User: The target is plasmid stabilization system protein.

Target sequence: MYHVLISKKAKKFLKNLDFKRRARVLKVLETLEENPIPFRLYDMKKLEGMENAYRIRIGKLRITYELHLNDFLIKVRYIGPREGAYK

Starting antibody Fv, numbered sequentially along each chain: VH: QVQLVQSGAEVKKPGASVKLSCKASGFTSNLLEFSWVRQAPGQGLEWMGEIHQLLGSTNYAQKFQGRVTITADTSTSTAYMELSSLRSEDTAVYYCARPVIYQPRGRGPLHIPIAESWGQGTLVTVSS VL: DIQMTQSPSSLSASVGDKVTITCHASQGISSYLAWYQQKPGKAPKPLIYAASNLLSGVPSRFSGGGSGADYTLTISSLQPEDFATYYCQQVYTDRATFGQGTKVEIK

Co-folded model of the target and the binder:
Amino acid sequence: MYHVLISKKAKKFLKNLDFKRRARVLKVLETLEENPIPFRLYDMKKLEGMENAYRIRIGKLRITYELHLNDFLIKVRYIGPREGAYK
Amino acid sequence: QVQLVQSGAEVKKPGASVKLSCKASGFTSNLLEFSWVRQAPGQGLEWMGEIHQLLGSTNYAQKFQGRVTITADTSTSTAYMELSSLRSEDTAVYYCARPVIYQPRGRGPLHIPIAESWGQGTLVTVSS
Amino acid sequence: DIQMTQSPSSLSASVGDKVTITCHASQGISSYLAWYQQKPGKAPKPLIYAASNLLSGVPSRFSGGGSGADYTLTISSLQPEDFATYYCQQVYTDRATFGQGTKVEIK
Repeated sequence: MYHVLISKKAKKFLKNLDFKRRARVLKVLETLEENPIPFRLYDMKKLEGMENAYRIRIGKLRITYELHLNDFLIKVRYIGPREGAYK
Repeated sequence: QVQLVQSGAEVKKPGASVKLSCKASGFTSNLLEFSWVRQAPGQGLEWMGEIHQLLGSTNYAQKFQGRVTITADTSTSTAYMELSSLRSEDTAVYYCARPVIYQPRGRGPLHIPIAESWGQGTLVTVSS
Repeated sequence: DIQMTQSPSSLSASVGDKVTITCHASQGISSYLAWYQQKPGKAPKPLIYAASNLLSGVPSRFSGGGSGADYTLTISSLQPEDFATYYCQQVYTDRATFGQGTKVEIK
């Protein structure tokens, strides 16, 4: 139902990620298409100070995305280690 | 569940190229991979390659490197496979498939792509 | 690419027989293995993922096992609808490969 868009930086990170960790991230993105706030499935939180922005933790990796309900869009802004989130 | 509809059978001469299509319907995700698998008459399945729509990247089996080109059009949910310099041993049924990522018991680190949906197959015959 | 070798290439069996098919990978694949069933004139269908997990709707007479480089598919009591060709596939790398197939025929 929702379409996932990915930033240039997050796309580059995914391309360079090993196959197995990439599969884990892609599974999360698949889940977001039907369940945009999968709080019962993943360790996640809403980011304060930003409208409809969320962070999901996958091991040492973080996925940060914006949910645009009216456009049925999910904009993935960051995929990477904790230190790099929102630089 | 996604349905995959492939283009019709082709007859080609040696040295020609063929371009096959595979349209996904019922589920229009830009995350979906397309993979291509062929099967010569009386022979086994042979994985040819894949395209990842989100990343815009391809992976090809070593055997087909340089002869196969896999592309996709996200706006039409259609993948294409072009095989060049055709020879008689390229006579086969060509399938497209879409993997889905499975996680045993819904948790843990193991994530396995499984070709859940397959097209009906397209026969390509290469003869003089 | 990882080479997958199935054994046997074909077998003849009767309804009710126990059938075991093996799959050997040219390196360890850490249970990144799937099994597919294909009937004549049809596309393959997945049976098992991650070496031992049945997909939904697959009868419980099918089971998978193994680890490392060596895996098995077992049909505990062969039924008429199980006469087909079976393929293993590794998905340990982004260049998947199939085994050559095992044809299970009626005796």

Reply: All structures and outcomes here are model predictions, untested by experiment.

User: Suppose heavy-chain p.Asn30Ser, p.Glu33Ile and p.His111Phe were present. Would the antibody bind more poorly?

Reply: No, it is predicted to bind better, and this mutant becomes the running best. In CDR-H1, Ser30 keeps asparagine's hydrogen bond to the target's Val4 backbone, while position 33 makes no lasting contact either way. In CDR-H3, Phe111 lies against the target's helical Ala23, Arg24 and Lys27, as histidine did. A more hydrophobic ring may suit their nonpolar portions, but no single mutation can be credited.

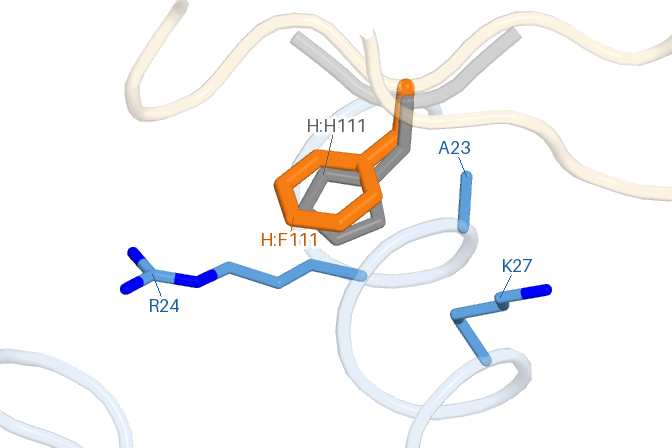
Heavy-chain p.His111Phe by target Ala23, Arg24 and Lys27, with the old side chain gray, the new orange and target residues blue. Throughout, dashed lines are the polar contacts of just the one model drawn; the discussion ignores those that don't recur across predictions.

User: Characterise the binding outcome of heavy-chain p.Val100Arg.

Reply: Predicted binding improves, so Arg100 is carried forward. This CDR-H3 valine only grazed the target's Glu30, whereas arginine forms a salt bridge with it. That pairing apparently outweighs the nearby positive charge of target Lys27.

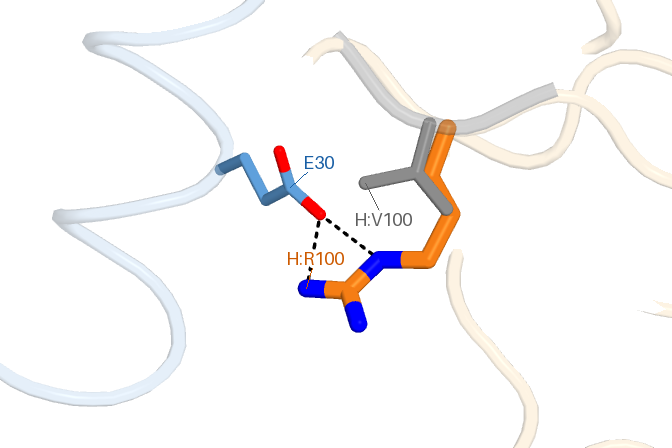
Heavy-chain p.Val100Arg by target Glu30.

User: Is heavy-chain p.Leu31Met a stronger binder, a weaker binder or no change?

Reply: A weaker binder, by prediction. Leucine in CDR-H1 rests against the target's Leu29, Glu30 and Glu33, and methionine trades Glu33 for Val4. Although backbone hydrogen bonds appear elsewhere, the flexible chain may fit this helix less snugly than branched leucine.

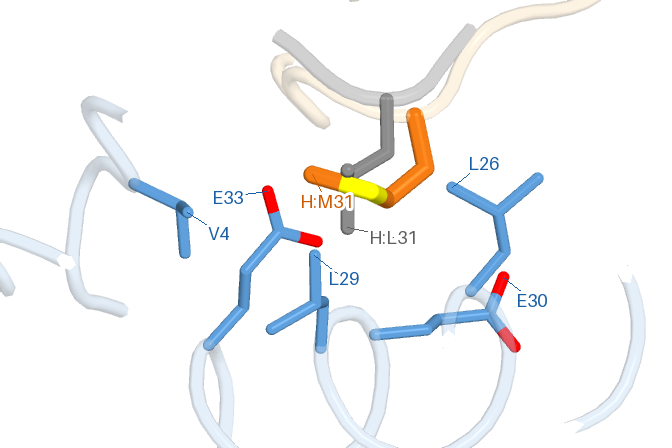
Heavy-chain p.Leu31Met by target Val4, Leu29, Glu30 and Glu33.

User: Does light-chain p.Ala96Pro sacrifice binding strength?

Reply: No, computed strength improves, and Pro96 joins the running best. Neither residue steadily touches the target, so contacts do not explain the gain. Proline might stiffen CDR-L3 in a useful shape.

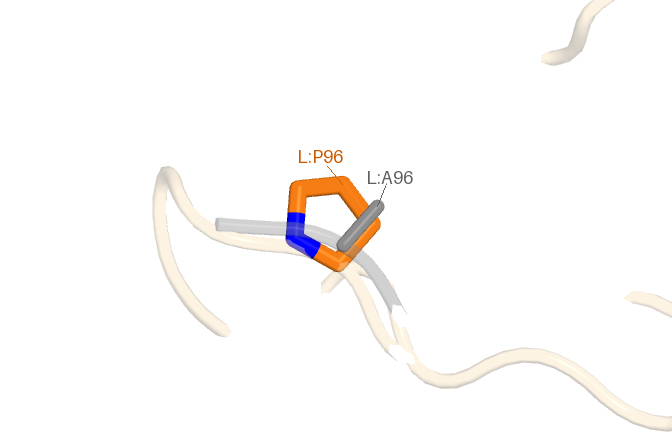
Light-chain p.Ala96Pro, with no target residue close enough to draw.

User: Would you expect heavy-chain p.Leu55Lys to destabilise the complex?

Reply: Yes, it is predicted to be greatly destabilised. Leucine in CDR-H2 nestles against the target's Leu14 and Lys15, whereas the lysine mutant cannot be placed reliably. Losing hydrophobic contact and adding positive charge to a basic patch could both hurt.

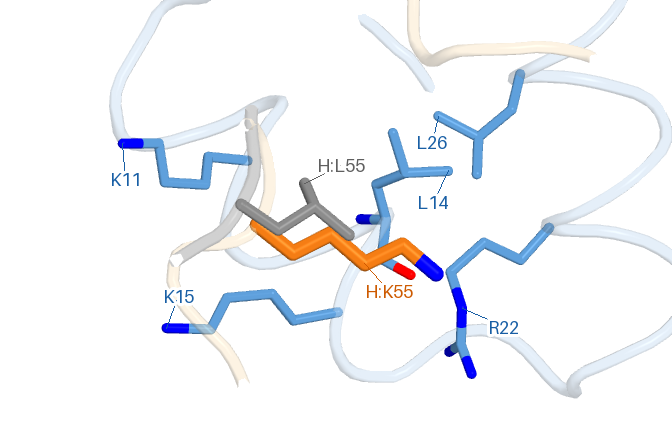
Heavy-chain p.Leu55Lys, laid onto the earlier design's pose, by target Lys11, Leu14, Lys15 and Arg22.

User: I need a binder at least as good as the running best. Does heavy-chain p.Leu55Phe clear that bar?

Reply: No, it is predicted to fall short. Phenylalanine keeps the target's Leu14 and Lys15 and also reaches Lys11 and Arg22, but heavy-chain Arg98 and Arg100 lose their salt bridges to target Glu30. The bulky ring may shift the antibody, trading distant contacts for local ones.

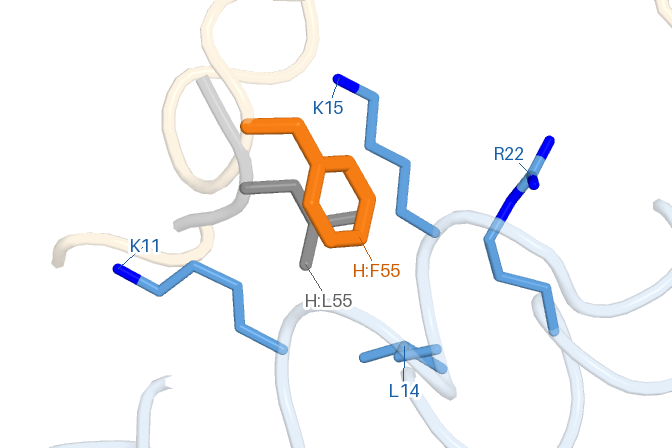
Heavy-chain p.Leu55Phe by target Lys11, Leu14, Lys15 and Arg22.

User: Suppose heavy-chain p.Leu31Gly were present. Would binding be poorer?

Reply: Yes, far poorer in the prediction, with no dependable binding arrangement. Glycine removes the side chain that covered the target's Leu29, Glu30 and Glu33, and may loosen the loop. Taken with methionine, this suggests that both bulk and shape matter here.

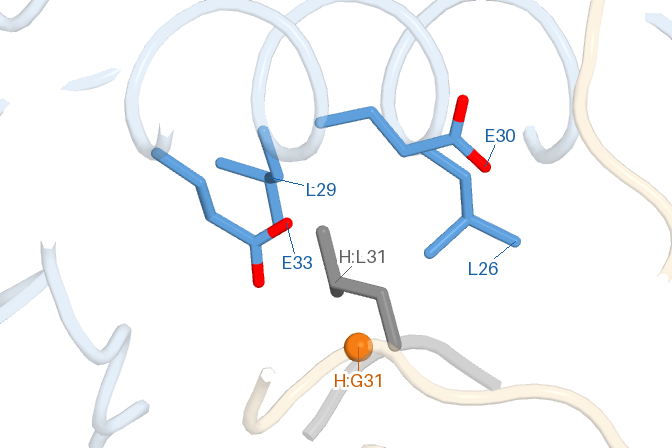
Heavy-chain p.Leu31Gly by target Leu29, Glu30 and Glu33.

User: Characterise the binding outcome of heavy-chain p.Leu55Gln.

Reply: Predicted binding is severely impaired, and the antibody's placement becomes uncertain. Glutamine is neutral, so charge alone is unlikely to explain the lysine result. The spot beside target Leu14 and Lys15 seems to need a hydrophobic residue, with leucine fitting better than phenylalanine.

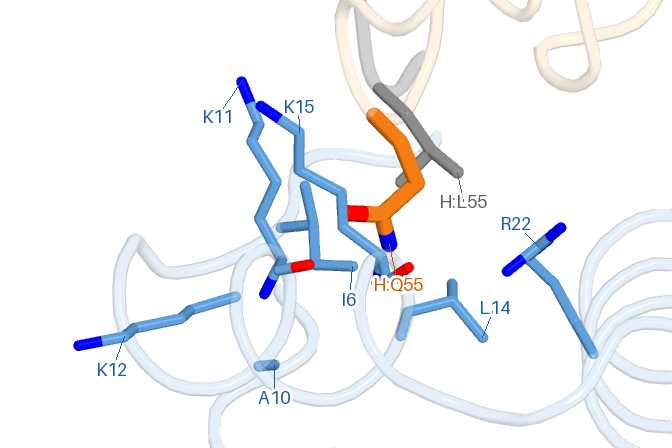
Heavy-chain p.Leu55Gln, laid onto the earlier design's pose, by target Lys11, Leu14 and Lys15.

User: Sort heavy-chain p.Ser29Asn: stronger, weaker or no change?

Reply: Much weaker, as modelled. Asparagine keeps this CDR-H1 serine's hydrogen bond to target Glu33 and also presses against that residue, yet heavy-chain Pro113 in CDR-H3 loses target Phe19. The extra bulk may tilt the antibody, though local contacts hardly explain so large a drop.

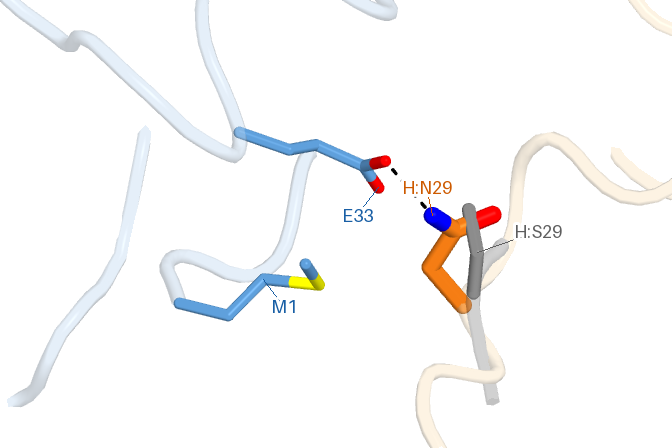
Heavy-chain p.Ser29Asn by target Met1 and Glu33.

User: Does heavy-chain p.Ser57Leu cost binding strength?

Reply: No, predicted strength rises, and Leu57 enters the running best. This CDR-H2 serine only brushed target Lys15. Leucine lies against target Arg22, and neighbouring heavy-chain Leu55 gains target Lys11. Long basic side chains have nonpolar stems, and covering them plausibly helps.

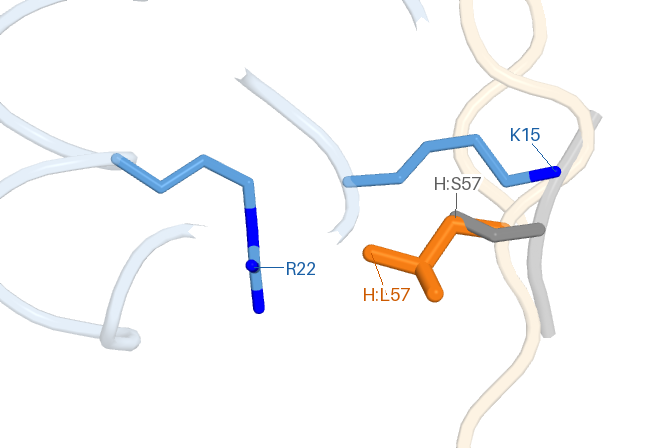
Heavy-chain p.Ser57Leu by target Lys15 and Arg22.

User: Would heavy-chain p.Pro113Lys with light-chain p.Val91Tyr and p.Tyr92Phe destabilise the complex?

Reply: Yes, destabilisation is predicted. Lys113 largely gives up proline's contact with target Phe19. In CDR-L3, position 91 still only skims Phe19, and Phe92 keeps tyrosine's packing and backbone hydrogen bond with target Lys20. Heavy-chain Phe111 gains Phe19 and Lys20, but heavy-chain Ile101 loses target Leu26 and Lys27. CDR-H3 may be reseated, though the responsible mutation is unclear.

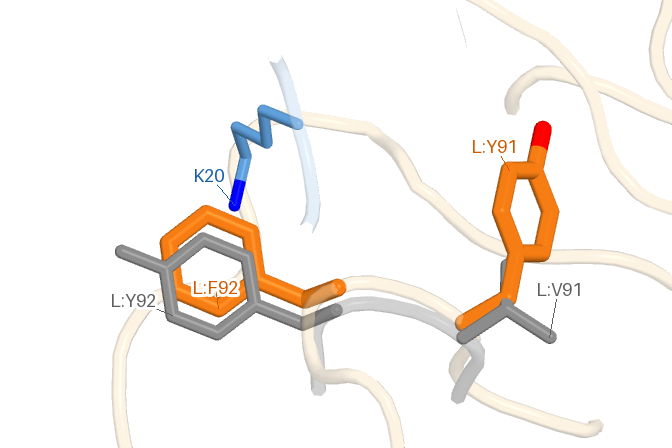
Light-chain p.Tyr92Phe and p.Val91Tyr, with target Lys20.

User: Does a mutant with heavy-chain p.Ser30Asp and p.Arg100Ala plus light-chain p.Tyr32Phe at least match the running best?

Reply: No, it is predicted to fall far short. Asp30 touches target His3 but loses the hydrogen bond to the Val4 backbone, and Ala100 forfeits the salt bridge to target Glu30. In CDR-L1, Phe32 keeps tyrosine's contact with target Lys20. The lost polar bonds are plausible causes, but their effects cannot be separated.

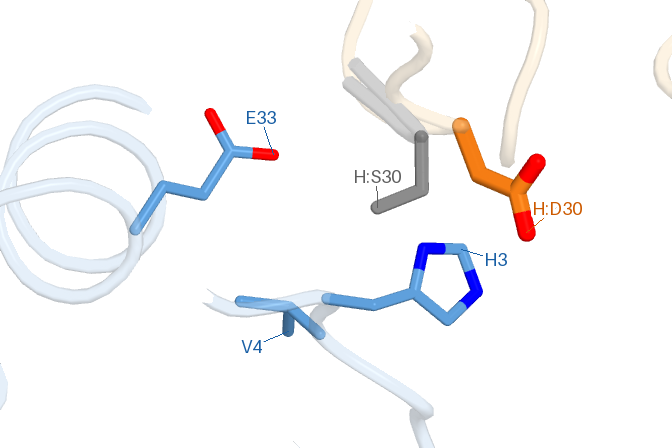
Heavy-chain p.Ser30Asp by target His3, Val4 and Glu33.

User: Suppose heavy-chain p.Arg107Pro were present. Would the antibody be a poorer binder?

Reply: Yes, it is computed to be poorer. Neither residue has a lasting target contact, so the interface offers no explanation. Proline may constrain CDR-H3 unfavorably.

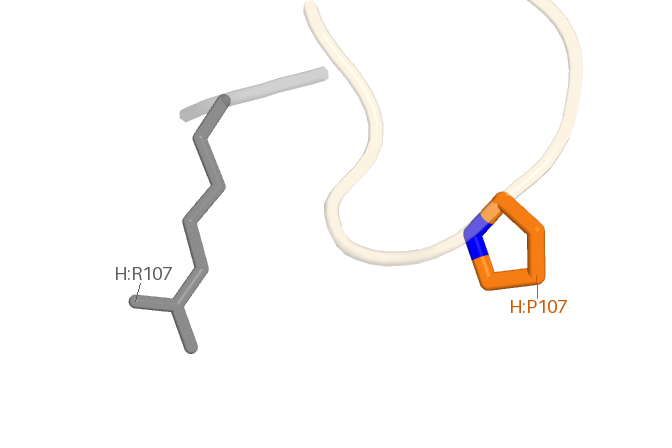
Heavy-chain p.Arg107Pro, with the old binder laid onto the new pose and no target residue close enough to draw.

User: Characterise heavy-chain p.Ser29His, p.Leu31Arg and p.Ile101Arg together.

Reply: Predicted binding is badly impaired, and no trustworthy arrangement emerges. Ser29 bonded to target Glu33, Leu31 covered Leu29, Glu30 and Glu33, and Ile101 lay against Ala23, Leu26 and Lys27. Bulkier polar or charged residues probably fit this partly hydrophobic helix face poorly, but any of the mutations could be responsible.

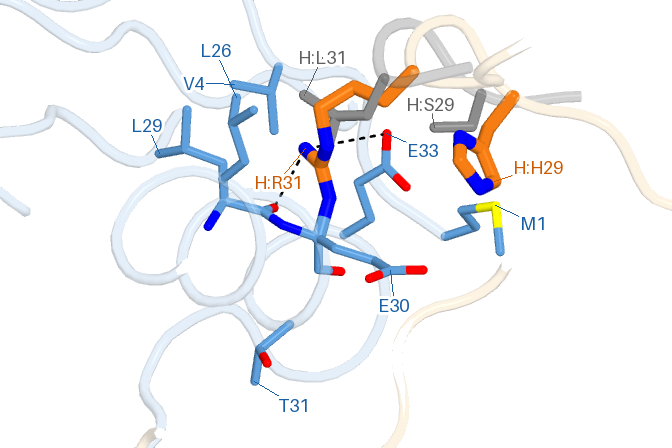
Heavy-chain p.Leu31Arg and p.Ser29His by target Leu26, Leu29, Glu30 and Glu33.

User: Which bin suits light-chain p.Ser31Asn: stronger, weaker or no change?

Reply: No appreciable change is predicted, and the running best keeps serine. Neither polar residue engages the target steadily from this CDR-L1 position.

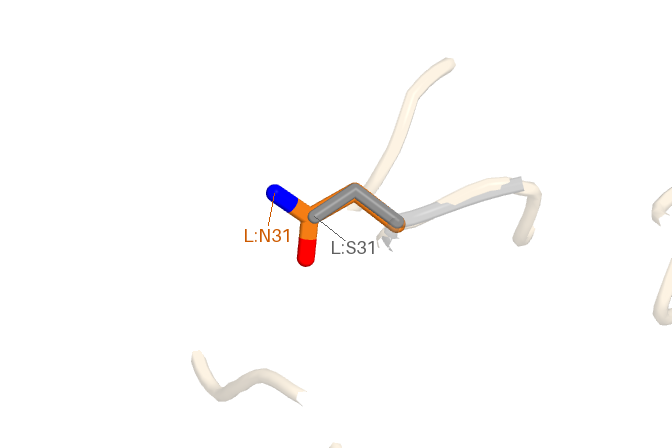
Light-chain p.Ser31Asn, with no target residue close enough to draw.

User: Does heavy-chain p.Gly56Asp sacrifice binding strength?

Reply: No, predicted strength is roughly preserved, though the mutation is not carried forward. This CDR-H2 glycine made no steady contact, and aspartate merely grazes target Lys11 and Lys15. Opposite charges seem to add little without a settled salt bridge.

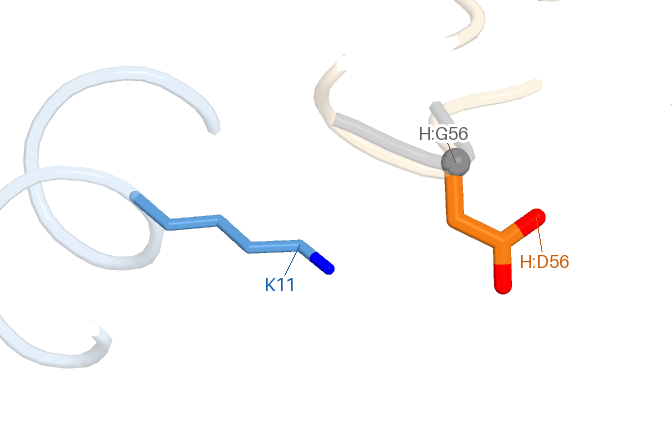
Heavy-chain p.Gly56Asp by target Lys11.

User: Would you expect light-chain p.Asp94Leu to destabilise the complex?

Reply: Yes, a large destabilisation is predicted. Both residues touch target Phe19 from CDR-L3, so packing does not explain it. Asp94 formed a salt bridge with target Arg22 in the starting design, and although the running best lacks that bond, negative charge may still suit this basic region.

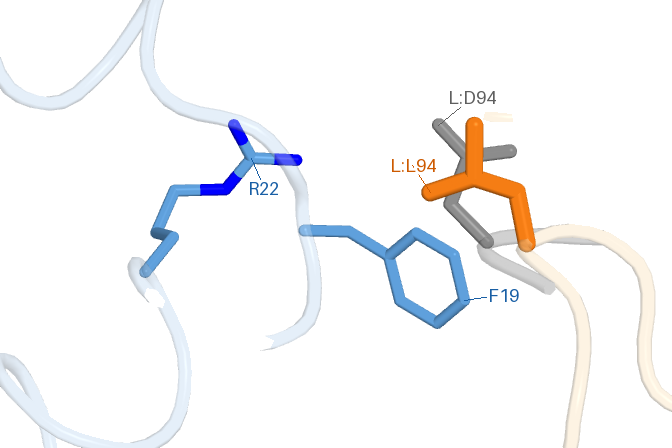
Light-chain p.Asp94Leu by target Phe19 and Arg22.

User: Which design is best overall, and what does this target want?

Reply: The best carries heavy-chain p.Asn30Ser, p.Glu33Ile, p.Ser57Leu, p.Val100Arg and p.His111Phe with light-chain p.Ala96Pro. It is predicted to bind far better than the start, with a confidently modelled interface.

Its sequence: VH: QVQLVQSGAEVKKPGASVKLSCKASGFTSSLLIFSWVRQAPGQGLEWMGEIHQLLGLTNYAQKFQGRVTITADTSTSTAYMELSSLRSEDTAVYYCARPRIYQPRGRGPLFIPIAESWGQGTLVTVSS VL: DIQMTQSPSSLSASVGDKVTITCHASQGISSYLAWYQQKPGKAPKPLIYAASNLLSGVPSRFSGGGSGADYTLTISSLQPEDFATYYCQQVYTDRPTFGQGTKVEIK

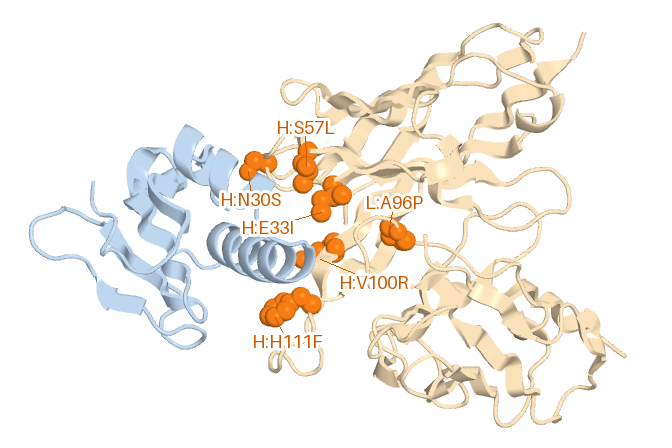
The whole final complex, with the target pale blue, the binder pale orange and side chains that differ from the start as orange spheres.

The predictions favor hydrophobic side chains along the target's helices. On the heavy chain, that means Leu31 against Leu29, Leu55 against Leu14, and Leu57 against Arg22. Ile101, Phe111 and Pro113 cover the target from Phe19 to Lys27, although none is tested alone.

They also favor specific polar partners: small heavy-chain serines at 29 and 30 for target Glu33 and the Val4 backbone, and heavy-chain Arg98 and Arg100 for target Glu30. On the light chain, they favor Asp94 near the target's basic patch and proline at 96, while aromatics at 32 and 92 flank target Lys20.

They argue against polar or oversized residues at heavy-chain 55, glycine or methionine at 31, extra bulk at 29 and proline at 107, and against replacing the charge at light-chain 94 with leucine.